The target was a transposase family protein from Mycobacteriales, possibly a single domain of it: MKPTGNLVADTICRTAEIGLAITGAADAGPLTIIEATPVAVIGVCPDCGQPGKLRDHTTRQLVDLPVVGFPTRLHVKVPRFRCTAASCKRKIFQESLTCADDGSKLTYRVTRWILQRLAIDRMSVSATAKALG

The starting design was a 66-residue minibinder: NNYSEAEKKILAKYMSNIKKYAKKKKKKGSLSESEAEALRNMVDVLKKHMKKDDFEDFLEELLEYL

Structure prediction before any mutation:
Amino acid sequence: MKPTGNLVADTICRTAEIGLAITGAADAGPLTIIEATPVAVIGVCPDCGQPGKLRDHTTRQLVDLPVVGFPTRLHVKVPRFRCTAASCKRKIFQESLTCADDGSKLTYRVTRWILQRLAIDRMSVSATAKALG
Amino acid sequence: NNYSEAEKKILAKYMSNIKKYAKKKKKKGSLSESEAEALRNMVDVLKKHMKKDDFEDFLEELLEYL
């Protein structure tokens, strides 16, 4: 097991918490782009449960929490696999991420953040005081 | 586009009102208790009745107001 260096960007973005390792970053004007890969790859067909054979990679773009006030987009390089099980009808599958539903454009944590920000006033004073009781 | 004309009108009205409240909250720092409840209910309605992709596009748009 190798120790993983904690880069400043990893600490600021908390990418290990969402199962990603940062591989790069870019300033795209008003947008920060974070390049990343999944920390763990399982590579198991969702239909039959058998290991697939690596086929290629695709980039999955996800909206994530702003970094230092700038909108942030993750570009995650995700492996795709071919299912080789003879009885399985699935041909190709993409590694699922722990940070977002398949096909989603937002990470779970930014979705939660948006919804919580919309509701903050409802819970700001009275509910917080009572909960801390 | 799989929404009926009635659904399109309702969803558009909800989206417009949600943006209005989000802008108000950002400008004033808070909403009244009744406004916050209305905002939450409208978001829940959109989440329930919009296609996932459309709802996520709307959430991404809202992020600019937060």

The site comprised target helix residues V110, T111, W113–L115 and R117–R122, strand residue V63, and loop residues D64, P66, D101 and S104–L106. All structures and binding effects were computational predictions, with no experimental measurements. Each round edited the binder and compared the result with the parent sequence, the best design up to that point.

## Round 1

Here E37I+R40Q+D44E+E60I greatly raised predicted binding, and the variant became the parent sequence. The starting design had lacked a reliable docked position. Now I60, in binder helix 3, rested against target V63, K105 and L106, while Q40 in helix 2 lay against target I120 and M123. Binder I37 and E44 made no lasting contact. Isoleucine plausibly suited its largely nonpolar patch better than glutamate, but no single edit could be credited.

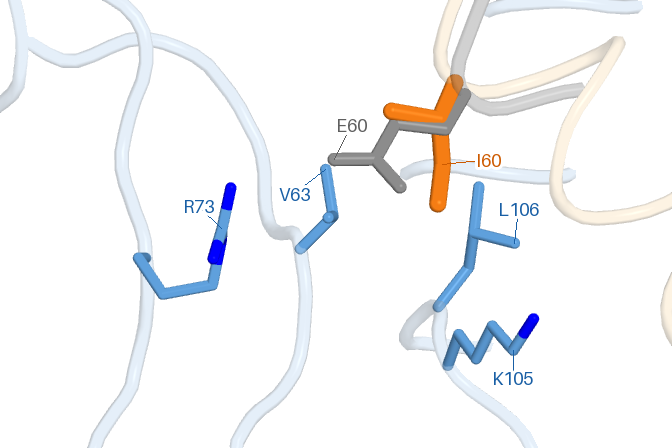
E60I beside target V63, R73, K105 and L106, with the old side chain gray, the new one orange and target residues blue. The close-ups each come from a single predicted structure, whose polar contacts are dashed; the discussion ignores those that don't recur across predictions.

## Round 2

L63M versus the parent sequence was predicted to bind more strongly, and was retained. The leucine in binder helix 3 had contacted target W113 and I114. Methionine kept both and added target V63, P66 and V110, while binder L66 gained contact with target L118. The longer, flexible side chain probably filled this hydrophobic pocket more completely.

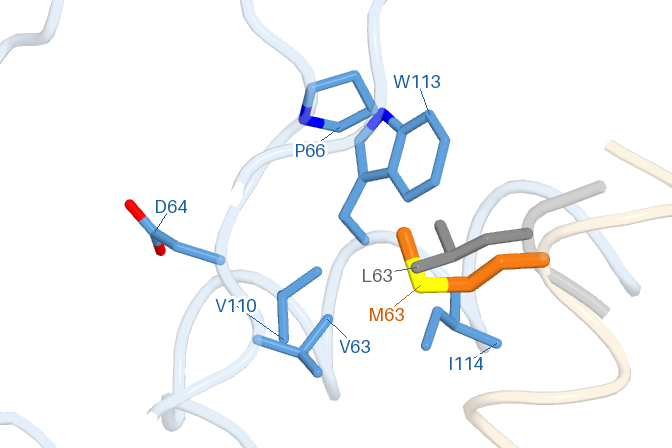
L63M among target V63, P66, V110, W113 and I114.

## Round 3

The predicted binding outcome for L39M+K52L+D53E was a loss. In binder helix 2, M39 lay against target L118 as leucine had, and in helix 3, E53 preserved the salt bridge to target K105. L52, however, gave up the lysine's salt bridge to target D101 and hydrogen bond to S104. Removing a charged partner for this polar loop was a plausible cause.

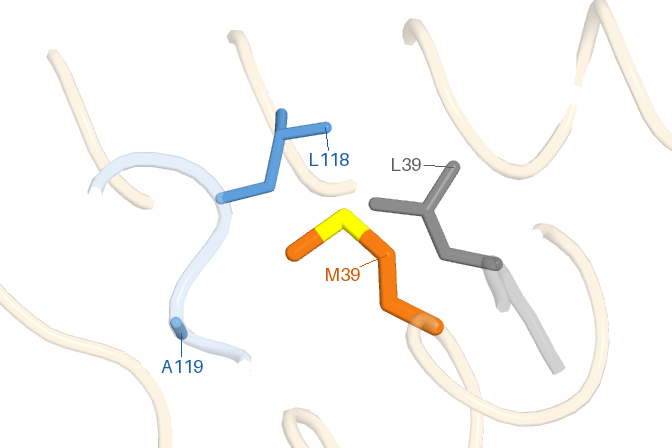
L39M beside target L118 and A119.

## Round 4

A22E+L39A+D53Y lowered predicted binding. E22, in binder helix 1, made fuller contact with target L118 than alanine had, but A39 and binder L66 no longer reached that residue. Y53 exchanged the salt bridge to target K105 for a hydrogen bond and packing, and binder K52 lost its bond to target S104. Weaker charge pairing and poorer nonpolar cover of L118 may both have contributed.

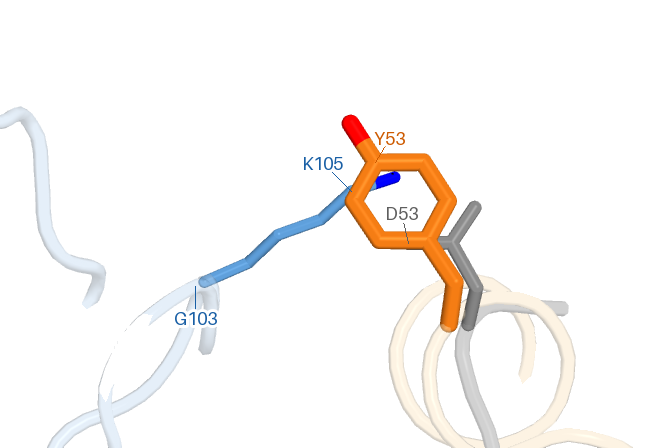
D53Y beside target G103 and K105.

## Round 5

Against the parent sequence, K25N+A36V+E56K+D57N was predicted to be far weaker, with no dependable binding pose. Binder K25 had hydrogen-bonded to the backbone of target R117, and A36 had grazed target A119. In helix 3, E56 had hydrogen-bonded to target S104 and the K105 backbone, and D57 had formed a salt bridge with K105. Removing two acids and adding a positive charge near that lysine was probably unfavorable, although the edits were not separated.

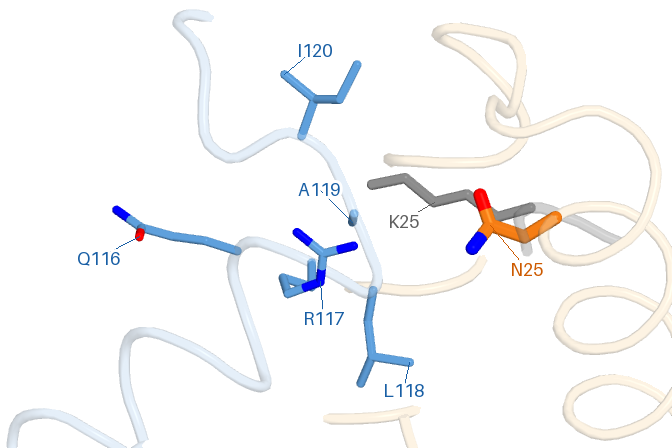
K25N laid onto the earlier design's pose, near target R117, L118 and I120.

## Round 6

For L39F+D53G+E56D, the computed outcome was a loss of binding. F39 kept contact with target L118 and added A119, and D56 preserved the hydrogen bonds to the target loop. G53 forfeited the salt bridge to target K105, and glycine also tends to destabilize helices. Binder L59 gained contact with target L106, but K52, I60 and M63 each lost a contact, suggesting that helix 3 sat less well.

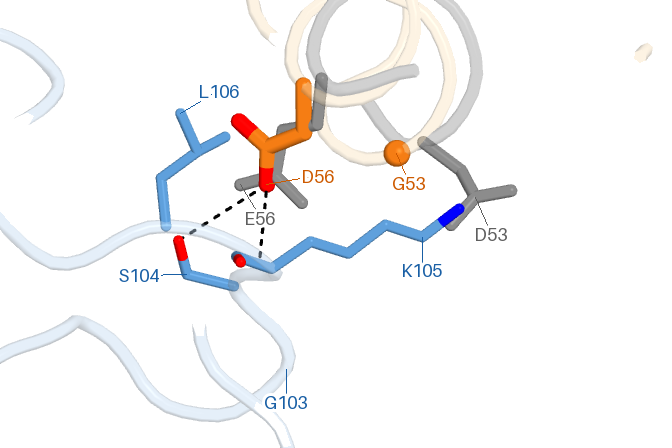
E56D and D53G along target G103, S104, K105 and L106.

## Round 7

Here K19L reduced predicted binding. Neither residue at this position in binder helix 1 touched the target consistently, so the contacts did not explain the result.

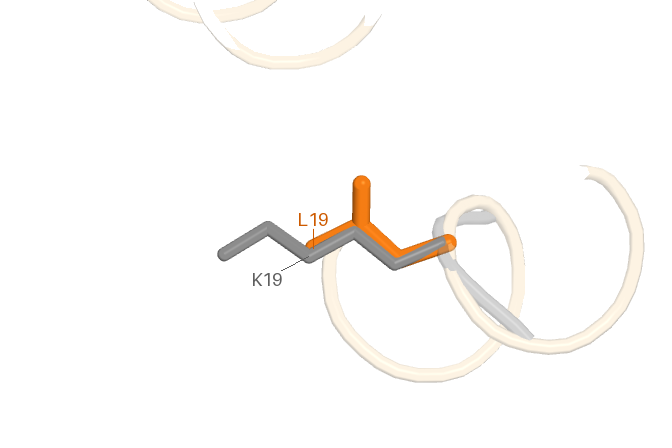
K19L, with no target residue close enough to be drawn.

## Round 8

A22L+L59N+I60Y versus the parent sequence was far weaker in prediction, and the complex could not be modelled reliably. Binder A22 had only brushed target L118, but L59 had rested on target I114, and I60 on target V63, K105 and L106. A polar amide and a bulky ring side by side probably disrupted the nonpolar face of helix 3.

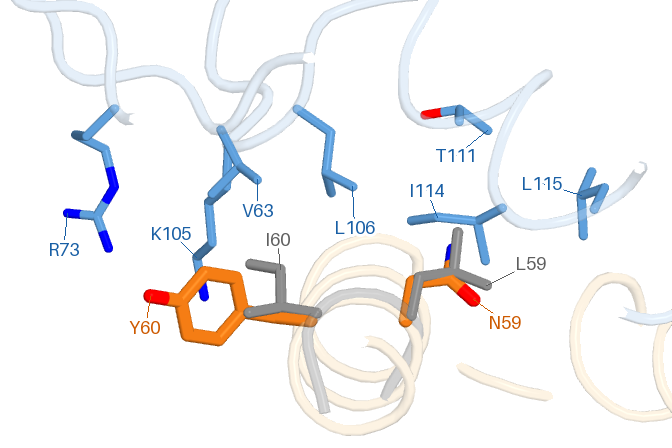
I60Y and L59N laid onto the earlier design's pose, near target V63, K105, L106 and I114.

## Round 9

The predicted outcome for L59H was a large loss of binding. The leucine had packed against target I114, and with histidine no credible pose remained. This single edit showed that the position was sensitive, probably because a rigid, polar ring fitted poorly where an aliphatic side chain had been.

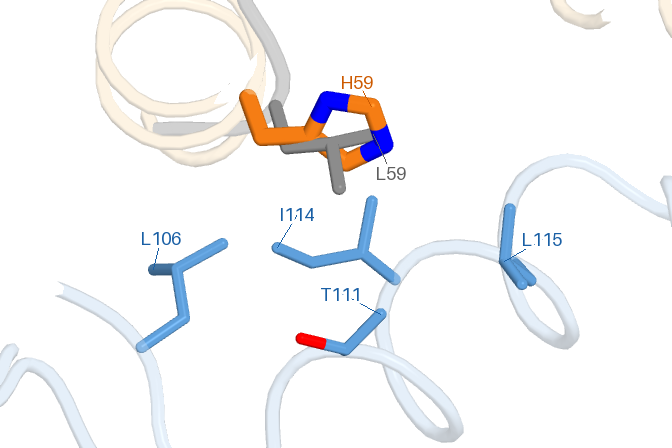
L59H near target L106, T111, I114 and L115.

## Round 10

K25W+V43K+L62W sharply lowered predicted binding and left the docking uncertain. Tryptophan replaced binder K25, which had bonded to the target R117 backbone and lain against R117 and L118. Binder V43 in helix 2 had lightly touched target L115 and L118, and L62 in helix 3 had skimmed L118. Two large rings and a new charge may have been too much for the hydrophobic space around L118.

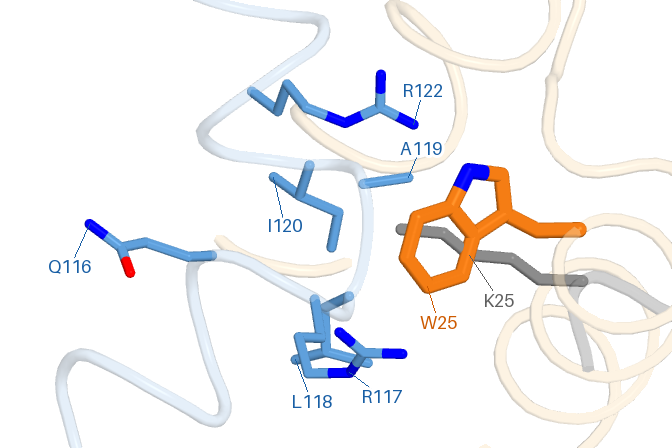
K25W near target R117, L118, I120 and R122.

## Round 11

K13E and the parent sequence were about equivalent in predicted binding, and the edit was not kept. This position in binder helix 1 had no persistent target contact before or after, consistent with its tolerance of a charge reversal.

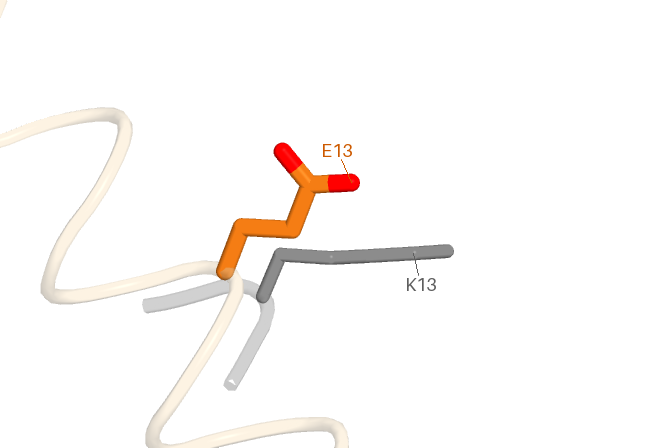
K13E, with no target residue near enough to be shown.

## Round 12

The modelled outcome for I60W was a large loss of binding. Tryptophan still touched target V63 and reached R73, but gave up the isoleucine's contacts with K105 and L106. Binder L59 picked up target L106, evidently without compensating. The indole was probably too large for the space that isoleucine had filled.

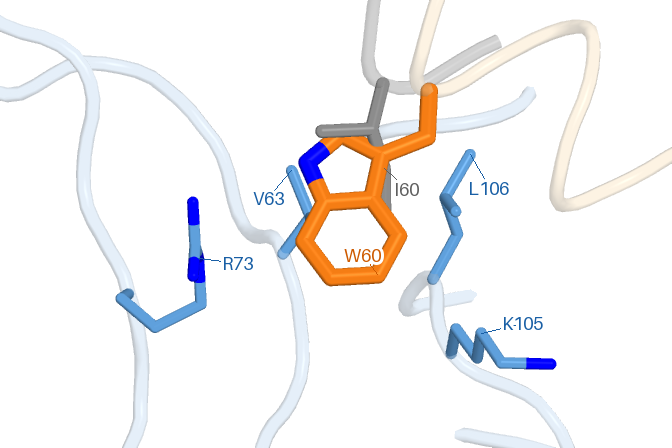
I60W among target V63, R73, K105 and L106.

## Round 13

Here A22G+E33D+L62V lowered predicted binding. G22 lost the alanine's marginal contact with target L118, and position 33 in binder helix 2 stayed clear of the target. V62 made fuller contact with L118, but binder L66 lost its own. All three new residues favor helices less than those they replaced, which may have mattered more than these small shifts.

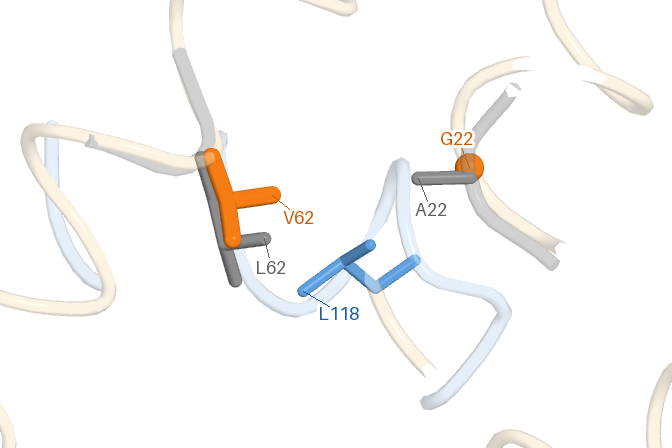
L62V and A22G beside target L118.

## Round 14

A22T+L39N+D53N+D57I was computed to bind more weakly than the parent sequence. T22 settled against target L118, and N39 traded nonpolar contact with that residue for a hydrogen bond to its backbone. Both salt bridges to target K105 disappeared, leaving a hydrogen bond from N53 and packing from I57. Binder K52 and L66 also lost contacts. Neutral side chains appeared to be poor substitutes for the acids facing K105.

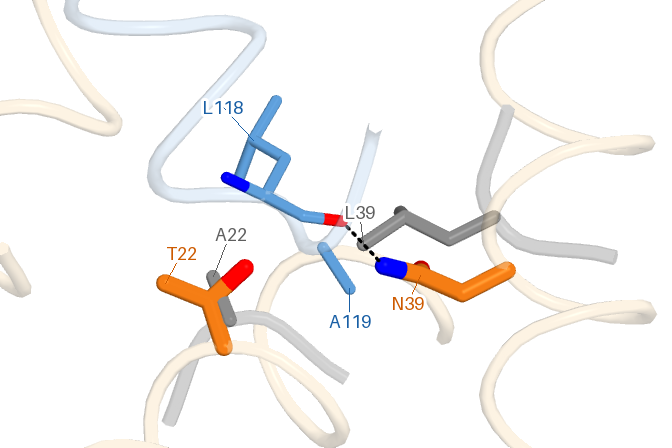
L39N and A22T near target L118 and A119.

## Round 15

The predicted result of L39W+K52Y+D53W+L59Y was a large loss of binding, with no trustworthy pose. Aromatic rings replaced the binder leucines that had contacted target L118 and I114, as well as the charged partners of target D101 and K105. Crowding and lost salt bridges were both plausible causes. The result resembled those of the earlier variants at position 59.

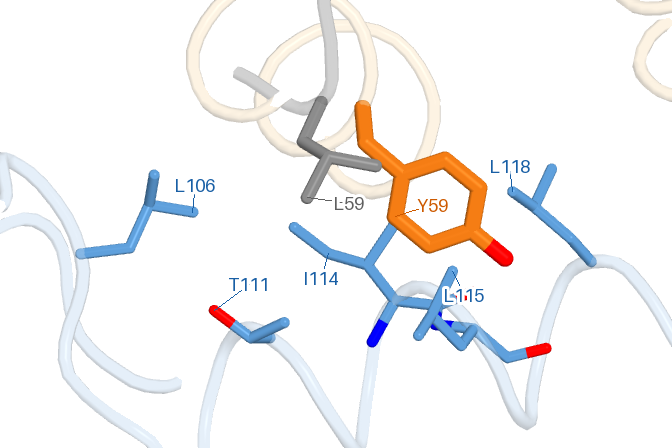
L59Y laid onto the earlier design's pose, near target L106, I114, L115 and L118.

## Round 16

L31F+I60L+L62I greatly reduced predicted binding. F31, in a binder loop, only grazed target L118 and M123, while I62 made fuller contact with L118. L60 kept target V63 and L106 but lost K105. Binder L59 gained target L106, whereas M63 lost target V63 and K52 lost its bond to S104. Since all the edits were hydrophobic, side-chain shape probably mattered, though these modest changes did not fully explain so large a drop.

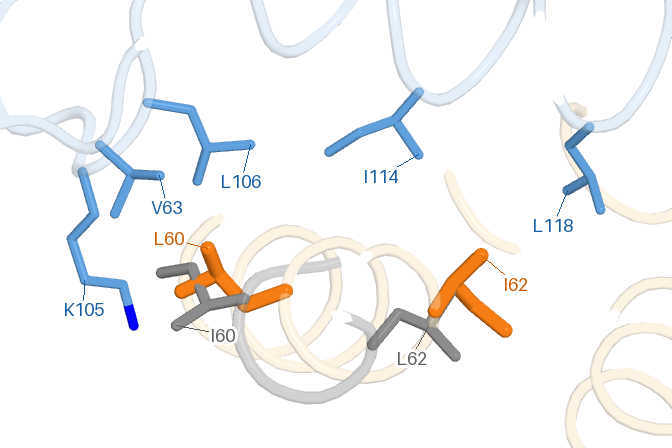
I60L and L62I near target V63, K105, L106, I114 and L118.

## Round 17

L39M versus the parent sequence was predicted to be roughly equivalent, and was not adopted. Methionine covered target L118 as leucine had, and the bond from binder K52 to target S104 lapsed at no evident cost. This suggested that the loss in round 3 came from K52L, D53E or both, with the missing salt bridge to target D101 a likely factor.

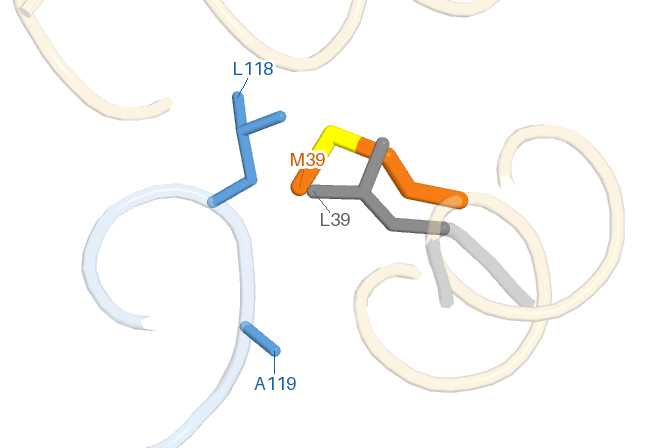
L39M next to target L118 and A119.

## Round 18

The predicted binding outcome for Y14D+Y21L+A22V was a gain, and all three helix 1 edits were carried forward. Binder positions 14 and 21 made no stable target contact before or after, and V22 touched target L118 as lightly as alanine had. Elsewhere, binder V43 closed on target L118 and L59 on L106, while K52, M63 and L66 each lost a contact. The benefit may have come indirectly from repacking of the binder, but the contacts did not settle this.

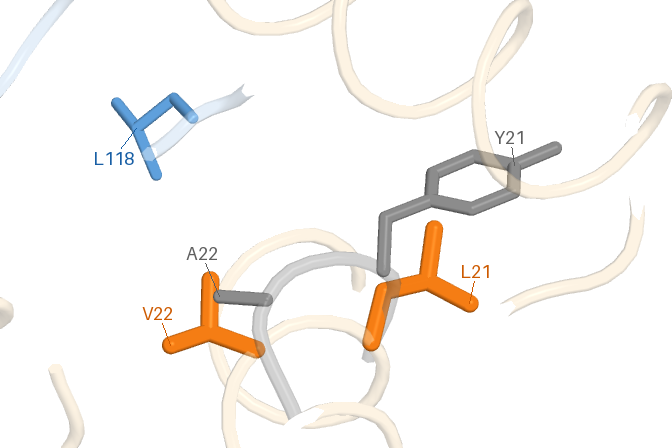
A22V and Y21L near target L118.

## Round 19

Here K25R raised predicted binding and was retained. The lysine in binder helix 1 had hydrogen-bonded to the target R117 backbone. Arginine instead lay against target I120 and D121 and formed a salt bridge with D121. Binder L31 gained a backbone hydrogen bond to D121, A36 met the same residue, and I37 reached target R122, although V43 lost its packing against L118. The longer reach of arginine probably helped engage this end of the target helix.

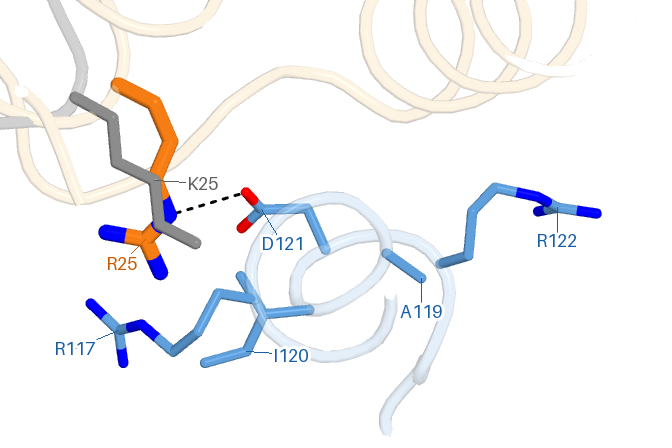
K25R near target R117, I120, D121 and R122.

## Final design and target preferences

The best design came from round 19: NNYSEAEKKILAKDMSNIKKLVKKRKKKGSLSESEAIALQNMVEVLKKHMKKDDFEDFLIELMEYL

It carried Y14D+Y21L+A22V+K25R+E37I+R40Q+D44E+E60I+L63M, had a confidently modelled interface and was predicted to bind far better than the starting design.

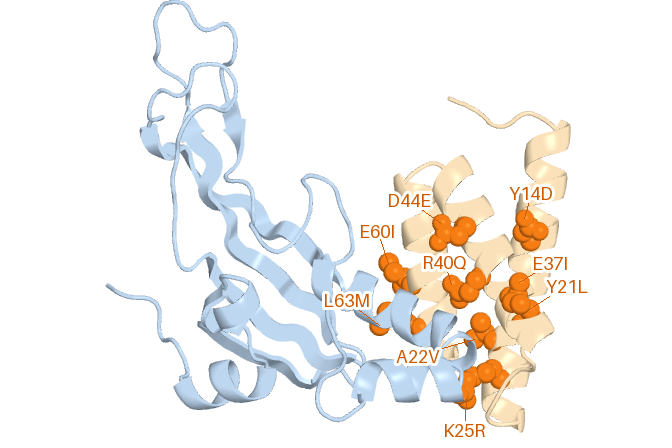
The final complex, with the target pale blue, the binder pale orange and side chains that differ from the start as orange spheres.

The predictions favored a closely fitted nonpolar face on binder helix 3. L59 lay on target L106 and I114, I60 on target V63, K105 and L106, and M63 in the pocket formed by target V63, P66, V110, W113 and I114. Binder L62 covered target L118, and terminal L66 met target W113, I114 and R117.

On one flank, the predictions favored complementary charges: binder K52 opposite target D101, D53 and D57 opposite K105, and E56 hydrogen-bonding to the S104–K105 loop. On the other, they favored arginine at binder position 25 to pair with target D121. Binder L31, A36, I37 and Q40 supported that end, with Q40 hydrogen-bonding to the target L118 backbone.

The predictions argued against rings or polar side chains at binder position 59, bulky aromatics at 60 and, on the evidence of combined edits only, removing the charges facing target D101 and K105. K13E and L39M were tolerated, but K19L showed that even a position without target contacts could carry a predicted cost.